# Side-chain changes in a minibinder against FabZ

The target was the 3-hydroxyacyl-[acyl-carrier-protein] dehydratase FabZ from Planctomycetota.

Target sequence: MPPPPILDLATLDCGKVLHSREEIYSFLPQRFEMSQLDGIIHVDHDNMIMAGFRDVRPDEWWCRGHMPGSPIFPGVLMMETAAQLAAFAQHIFVPIPGAVMGFGGIDGAKFRGAVIPPARIILVNKAVDPRQRKFSCATQAYLNGTMVFEGVIAGIQLKM

Starting binder, 75 residues: GLSELEKLYEIVRKYRRMKKISAEEFFEEVMKIVSDEELKERIKELYEEWKDAKSRNEIFDFIYKVLFEFIKHEQ

A model of the two together, with the target as the first chain:
């Protein structure tokens, strides 16, 4: 049985962007093709829950090779997207000037459906271990209301 | 001395510990620490957009919009 949704997806509106790509990547170091998030649409500051979206386009660099003739959004890019959402959540919920989050691990990753472009993925996460040195988020990704990914992303603050 | 951005982070951490917060009080604290006139004007514009924020969540949305403007200014 899949886990319950982290939040009620019916409350989300991608037309009401809270943090644009520009704002996200003012906090995060990824650039160009490595920038995965397209917007943040919800932040619950008290419960440490965040939601964002990623538009999966048919003209992306990976489409020709994953898989030739049949583009399918790579699971590794789903995990990278989840990791970037976790890193942004760290900057919002445990703000430390100049902090850089290293990838500390992923637990219980399950891919529950293919994502074929064009598609919009809704990602939601919740902090489950909001410590400064180690920050972990339960993450779920949805396509048209159906869960296509879940996992726990752990980040470790790199000493700056 | 702390940089203006470091001072803002200290204010943000204080607000996360407080039970009751106010967008107006946050704005007033920030305006005491910012020196650049262009940044002051951007923050004033943000405050006019967000001054009716009443819930804790809405006020924190405003707080992080201000933090974005400081980060952008430093870049």
């Amino acid at each position: 049985m899949p886990p319950p949704p982290i939040l009620d997806l019916a409350t989300l509106d991608c037309g009401k962007v809270l943090h644009s790509r520009e704002e996200i990547y003012s906090f995060l170091p990824q650039r160009f093709e490595m920038s995965q998030l397209d917007g943040i649409i919800h932040v619950d500051h008290d419960n440490m829950i965040m939601a964002g979206f990623r538009d999966v386009r048919p003209d992306e660099w990976w489409c020709r090779g994953h898989m030739p003739g049949s583009p399918i959004f790579p699971g590794v890019l789903m995990m990278e997207t989840a990791a970037q959402l976790a890193a942004f959540a760290q900057h919002i919920f445990v703000p430390i000037p100049g902090a850089v989050m290293g990838f500390g691990g992923i637990d219980g990753a399950k891919f529950r459906g293919a994502v074929i472009p064009p598609a919009r993925i809704i990602l939601v996460n919740k902090a489950v271990d909001p410590r400064q040195r180690k920050f972990s988020c339960a993450t779920q990704a949805y396509l048209n209301g159906t869960m296509v990914f879940e996992g726990v992303i752990a980040g470790i603050q790199l000493k700056m | 001395g702390l940089s203006e951005l470091e001072k803002l982070y200290e204010i943000v951490r204080k607000y996360r510990r407080m039970k009751k917060i106010s967008a107006e009080e946050f704005f007033e604290e920030v305006m005491k620490i910012v020196s650049d006139e262009e940044l002051k004007e951007r923050i004033k514009e943000l405050y006019e957009e967000w001054k009716d924020a009443k819930s804790r969540n809405e006020i924190f949305d405003f707080i992080y919009k201000v933090l974005f403007e400081f980060i952008k200014h430093e870049q």

All structures and binding effects described here came from computation, and none was measured.

## The target helix from Glu22 to Phe27

For the mutant changing binder lysine 65 to asparagine and lysine 72 to arginine, predicted binding was far worse than for the starting design. Both positions lay in helix 4. Lys65 had formed a salt bridge with target Glu23 and hydrogen-bonded to the Leu18 backbone, while Lys72 had paired with target Glu22. The mutant could not be placed reliably. Asparagine, short and neutral, may have been the costlier change, but the pair was not separated.

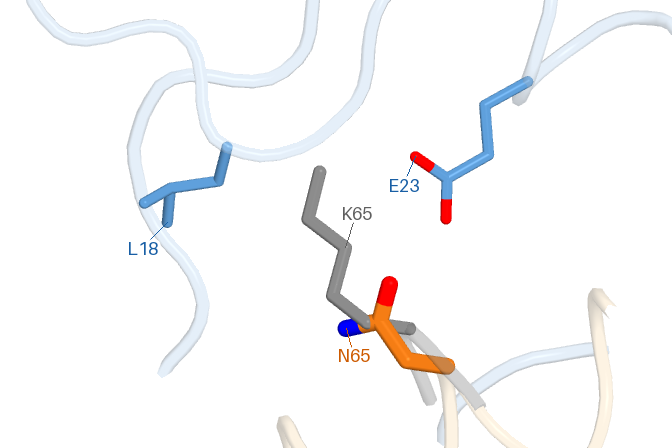
Lysine 65 to asparagine is shown near target Leu18 and Glu23, with the old side chain gray, the new one orange and target residues blue. Each close-up shows one of several predicted models, with close polar atoms joined by dashes; the text goes by what most predictions agree on, which may be fewer bonds.

Relative to the working design, still the starting sequence, isoleucine 71 to valine gave a roughly equivalent predicted binder. Ile71, in helix 4, had rested against target Ser26 and Phe27, whereas the shorter valine reached only Ser26. The contact between isoleucine and the ring apparently contributed little. The change was not kept.

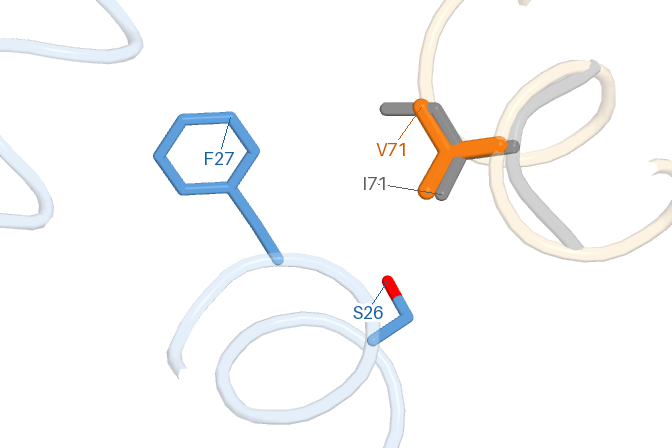
Isoleucine 71 to valine is shown with target Ser26 and Phe27.

The leucine 67 to methionine mutant was predicted to be a weaker binder than the working design. Both side chains lay against target Phe27 from helix 4, so the contacts did not explain the loss. Flexible methionine may cost more to hold in place than branched leucine. Leu67 stayed.

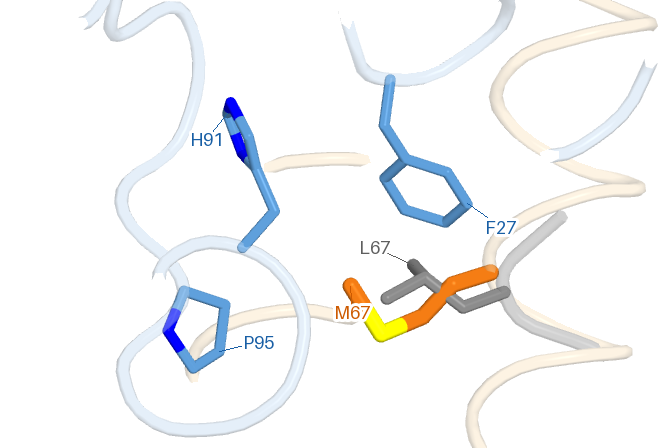
Leucine 67 to methionine is shown with target Phe27, His91 and Pro95.

## Hydrogen bonds along the target's loops and strand

Arginine 13 to phenylalanine was evaluated with aspartate 61 to histidine, and the computed effect was strongly unfavorable. From helix 1, Arg13 had donated a hydrogen bond to the backbone of target Pro95, which a phenylalanine side chain cannot do. Asp61, in helix 4, had touched target Leu18 and hydrogen-bonded to His45. No dependable bound structure emerged, and either change could have been responsible.

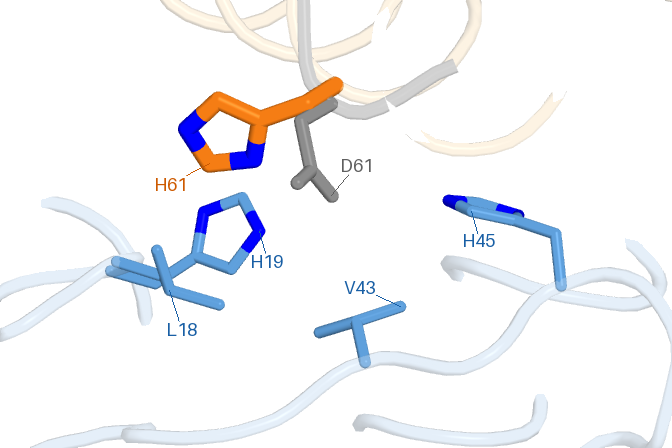
Aspartate 61 to histidine is shown among target Leu18, His19, Val43 and His45.

The binder carrying asparagine 57 to lysine and lysine 65 to tyrosine fell far below the working design in predicted binding. Asn57, in helix 4, had hydrogen-bonded to the backbone of target Val43 and His45, a role suited to a compact amide that can both donate and accept. Lysine is longer and only donates, while tyrosine at 65 removed the charge facing target Glu23. The mutant's position on the target was uncertain, so these remained possible explanations only.

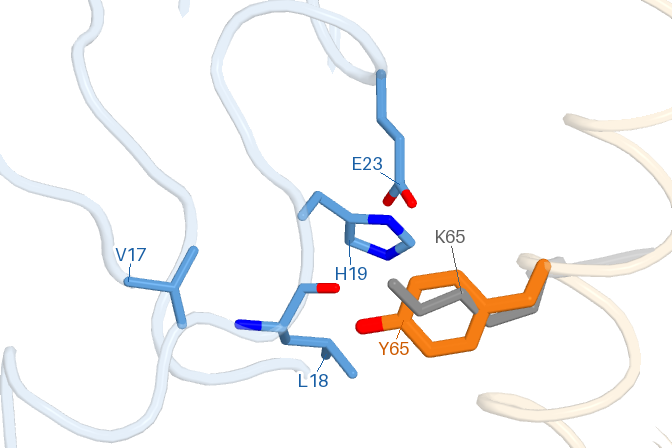
Lysine 65 to tyrosine, laid onto the earlier design's pose, is shown with target Val17, Leu18, His19 and Glu23.

With tyrosine 9 to phenylalanine and asparagine 57 to aspartate, the interface was predicted to bind far worse. Tyr9, in helix 1, had covered the target loop of Pro95, Ile96 and Pro97, and phenylalanine removed only its hydroxyl. Aspartate retained the shape of Asn57 but could not donate hydrogen bonds to backbone carbonyls, and it may have put negative charge near target Asp44 and Asp46. No trustworthy complex was obtained to check either effect.

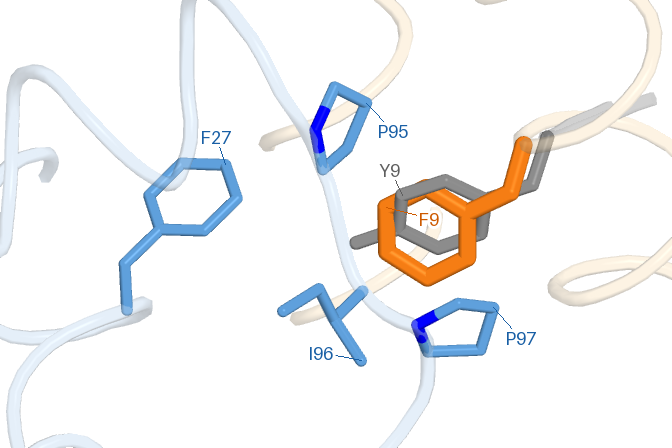
Tyrosine 9 to phenylalanine is shown with target Phe27, Pro95, Ile96 and Pro97.

Compared with the working design, arginine 13 to methionine plus lysine 65 to glutamine made a much poorer predicted binder. Methionine could not replace the hydrogen bond to target Pro95, and neutral glutamine could not replace the salt bridge with Glu23. The binding arrangement was again unresolved. This had happened with every Lys65 replacement, suggesting that its reach and charge mattered, although another change always accompanied it.

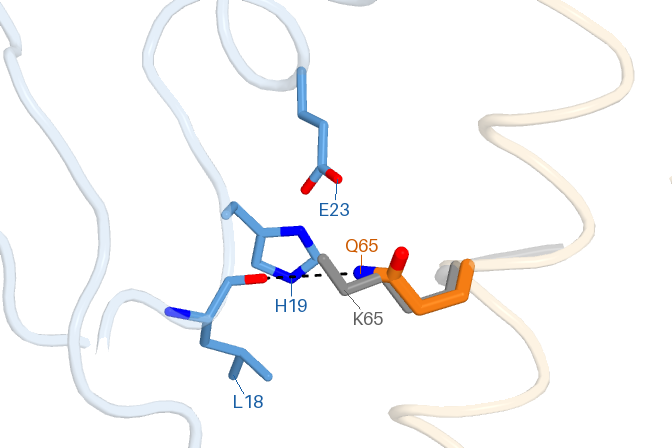
Lysine 65 to glutamine is shown with target Leu18, His19 and Glu23.

The mutant combining asparagine 57 to tyrosine with lysine 72 to glycine was a far weaker binder by prediction. A bulky ring replaced the amide that had held the backbone of target Val43 and His45. Glycine removed the charge opposite target Glu22 and is also a poor helix former. As with the other Asn57 mutants, no convincing placement was found, and the cost could not be divided between the changes.

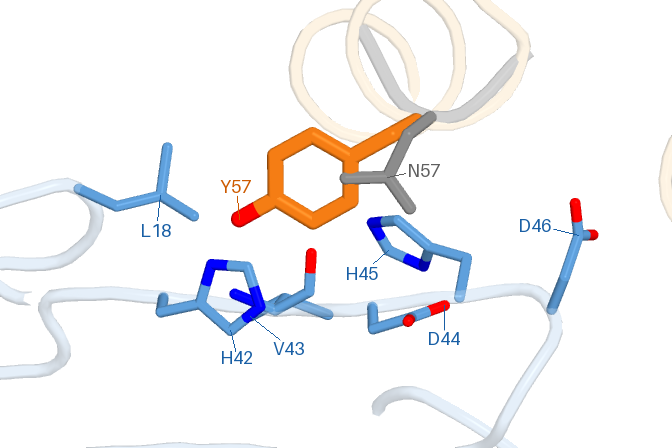
Asparagine 57 to tyrosine, laid onto the earlier design's pose, is shown with target Leu18 and the stretch from His42 to Asp46.

For arginine 13 to glutamate together with lysine 72 to threonine, the predicted effect was strongly unfavorable. Glu13 only grazed target Pro95, and its carboxylate could not donate the hydrogen bond that arginine had made. Thr72 hydrogen-bonded to target Ser26 in place of the salt bridge with Glu22. Binder Arg16 also lost its bond to the target His45 backbone. The new bond apparently did not repay these losses, and the starting sequence remained the working design.

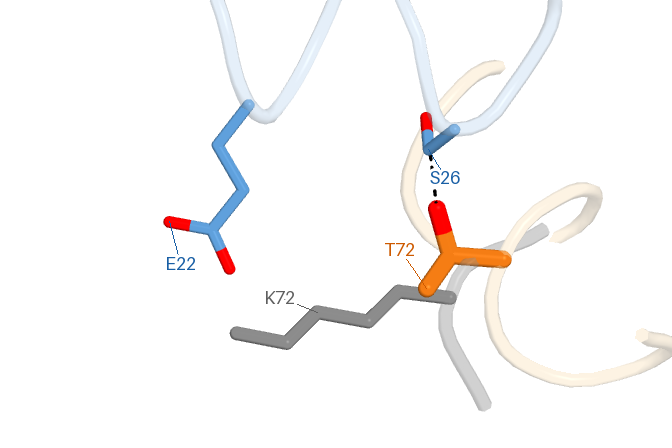
Lysine 72 to threonine is shown with target Glu22 and Ser26.

## Helix 4 against target His45 and Ile92

The binder carrying tyrosine 64 to isoleucine and isoleucine 71 to lysine was predicted to outperform the working design. Tyr64 had leaned on target His45 and Ile92 and hydrogen-bonded to the Ile92 backbone. Ile64 gave up that bond and sat between His19 and Ile92. Lys71 left target Ser26 but stayed against Phe27, where a lysine can offer both its carbon chain and a charge attracted to the ring.

Binder Arg16 also moved its hydrogen bond from the backbone of target His45 to the side chain. Removing the large tyrosine may have allowed a better fit, but neither change could be credited alone. Both entered the working design.

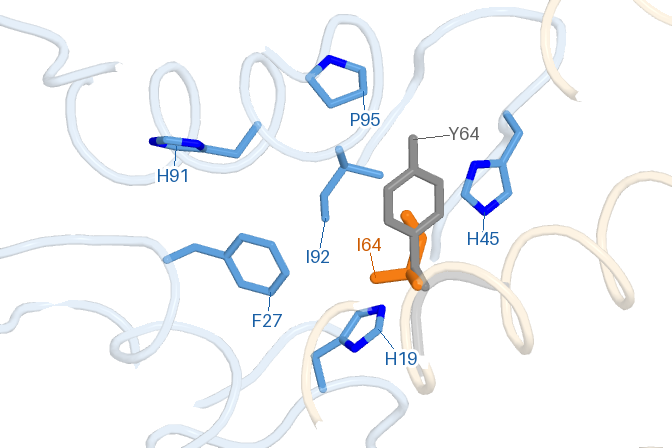
Tyrosine 64 to isoleucine is shown among target His19, Phe27, His45, His91, Ile92 and Pro95.

For tyrosine 9 to phenylalanine with isoleucine 64 to leucine, modelled binding was far worse than for the new working design. Phe9 still covered target Pro95, Ile96 and Pro97, while Leu64 retained His19 and Ile92 and added His45. These contacts did not account for the drop. The missing hydroxyl or the altered branching might have mattered, and neither change was kept.

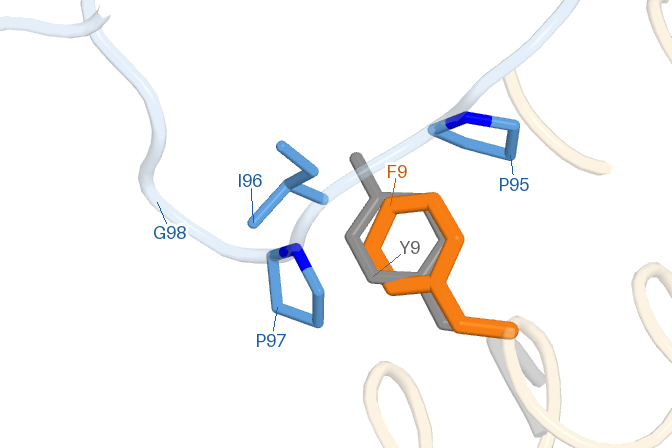
Tyrosine 9 to phenylalanine is shown beside target Pro95, Ile96, Pro97 and Gly98.

Relative to the working design, phenylalanine 60 to leucine made a better predicted binder. Leu60 lay against target His45, as the ring had. The new contacts appeared in helix 1, where binder Arg16 gained a hydrogen bond to the backbone of target Phe93 and settled against Phe93 and Pro95. The smaller side chain may have given the arginine room to fit more closely. Leu60 joined Ile64 and Lys71 in the working design.

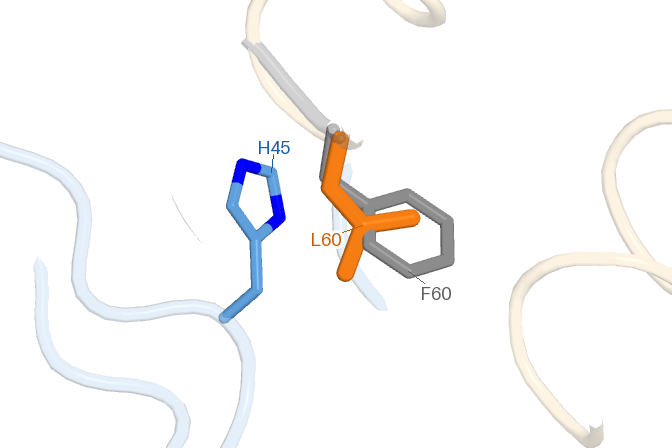
Phenylalanine 60 to leucine is shown with target His45.

The isoleucine 64 to serine mutant was about level with the working design in predicted binding. Serine only brushed target His19, Phe27, His45 and Ile92, but binder Phe68 gained contact with Phe27, perhaps compensating. Position 64 therefore did not seem to require a large hydrophobic side chain. Ile64 was retained.

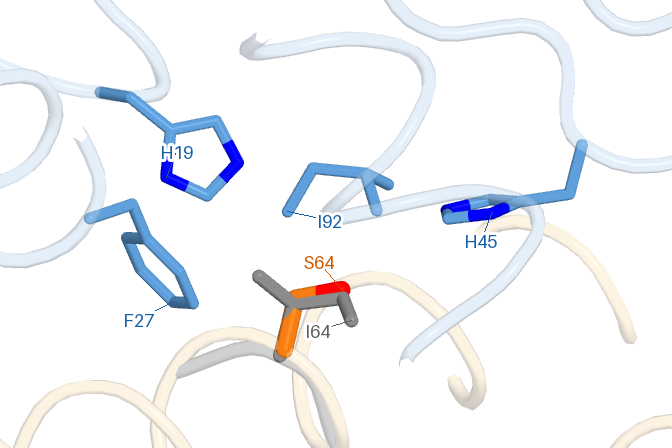
Isoleucine 64 to serine is shown with target His19, Phe27, His45 and Ile92.

Isoleucine 64 to leucine was evaluated with phenylalanine 68 to histidine, and the predicted effect was unfavorable. Leu64 touched target His45 and Ile92 but lost His19. Phe68 had spread across target Glu22, Glu23 and Ser26, and histidine kept the glutamate contacts while hydrogen-bonding to Ser26. The more polar ring may have covered this helix less well, though leucine could also have been the cause. The pair was dropped.

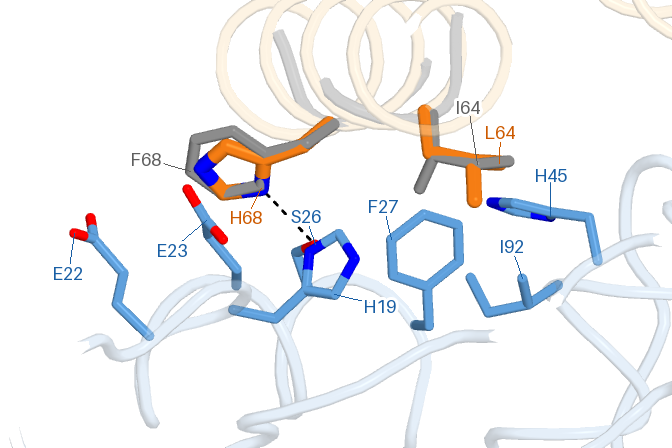
Phenylalanine 68 to histidine and isoleucine 64 to leucine are shown with target His19, Glu22, Glu23, Ser26, Phe27, His45 and Ile92.

## The flanks at target Phe27 and Leu18

The binder carrying lysine 71 to methionine underperformed the working design in predicted binding. Both side chains met target Phe27, so contact alone did not explain the difference. Methionine has similar reach but no charge, suggesting that the lysine's amino group helped beside this ring and the acidic helix bearing it. Lys71 stayed.

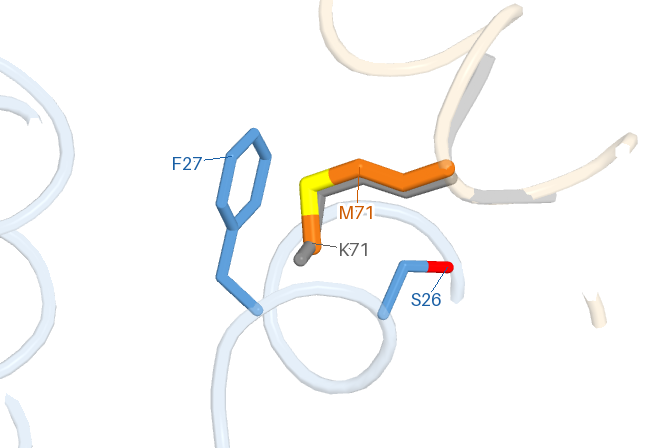
Lysine 71 to methionine is shown with target Ser26 and Phe27.

For aspartate 61 to histidine with lysine 72 to isoleucine, the interface was predicted to bind worse. His61 touched target Leu18 and His19 but lost the hydrogen bond to His45. Ile72 gave up the salt bridge with target Glu22 and scarcely reached Ser26, while binder Lys65 no longer nestled against Leu18. The lost polar interactions offered a plausible explanation, with their shares unknown. Neither change was kept.

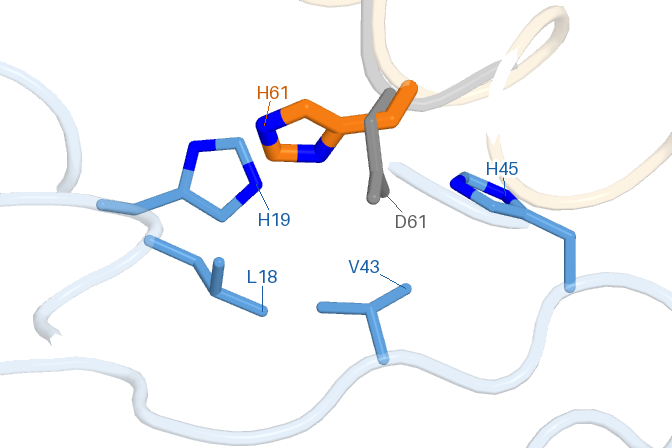
Aspartate 61 to histidine is shown with target Leu18, His19, Val43 and His45.

## The whole interface

The best design overall carried phenylalanine 60 to leucine, tyrosine 64 to isoleucine and isoleucine 71 to lysine. It was predicted to bind far better than the start, with a confidently modelled interface.

Final sequence: GLSELEKLYEIVRKYRRMKKISAEEFFEEVMKIVSDEELKERIKELYEEWKDAKSRNEILDFIIKVLFEFKKHEQ

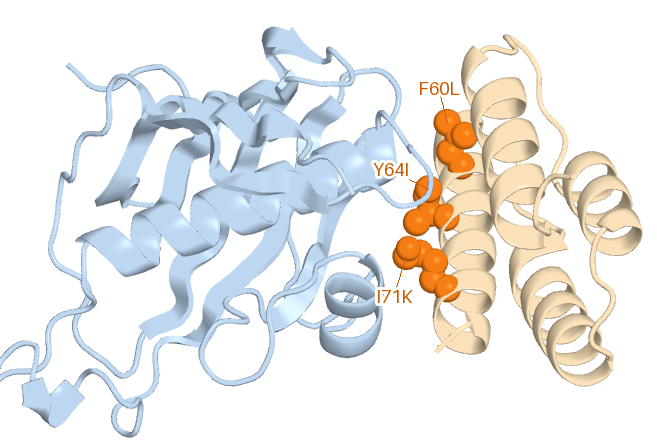
The whole final complex is shown with the target pale blue, the binder pale orange and the side chains that differ from the start as orange spheres.

## What FabZ wants from a binder

The predictions favored keeping the polar framework of helix 4: Lys65 and Lys72 opposite target Glu23 and Glu22, Arg56 opposite Asp46, the Asn57 amide against the Val43 and His45 backbone, and Asp61 bonded to His45. In helix 1, they favored Tyr9 over the target's Pro95 to Pro97 loop, with Arg13 and Arg16 donating hydrogen bonds to the backbone nearby. This support came from paired changes, and Arg16 and Arg56 were never varied.

Around target His45 and Ile92, the predictions favored modest side chains: leucine at binder position 60, and isoleucine or even serine at 64. Against target Phe27 they preferred leucine at 67 and lysine at 71, with Phe68 covering the adjoining helix surface.

The changes to avoid, on these predictions, were methionine at 67 or 71 and phenylalanine at 60. Replacing Arg13, Asn57, Asp61, Lys65 or Lys72 also appeared risky, as did phenylalanine at 9, leucine at 64 and histidine at 68, though none of these was tested alone.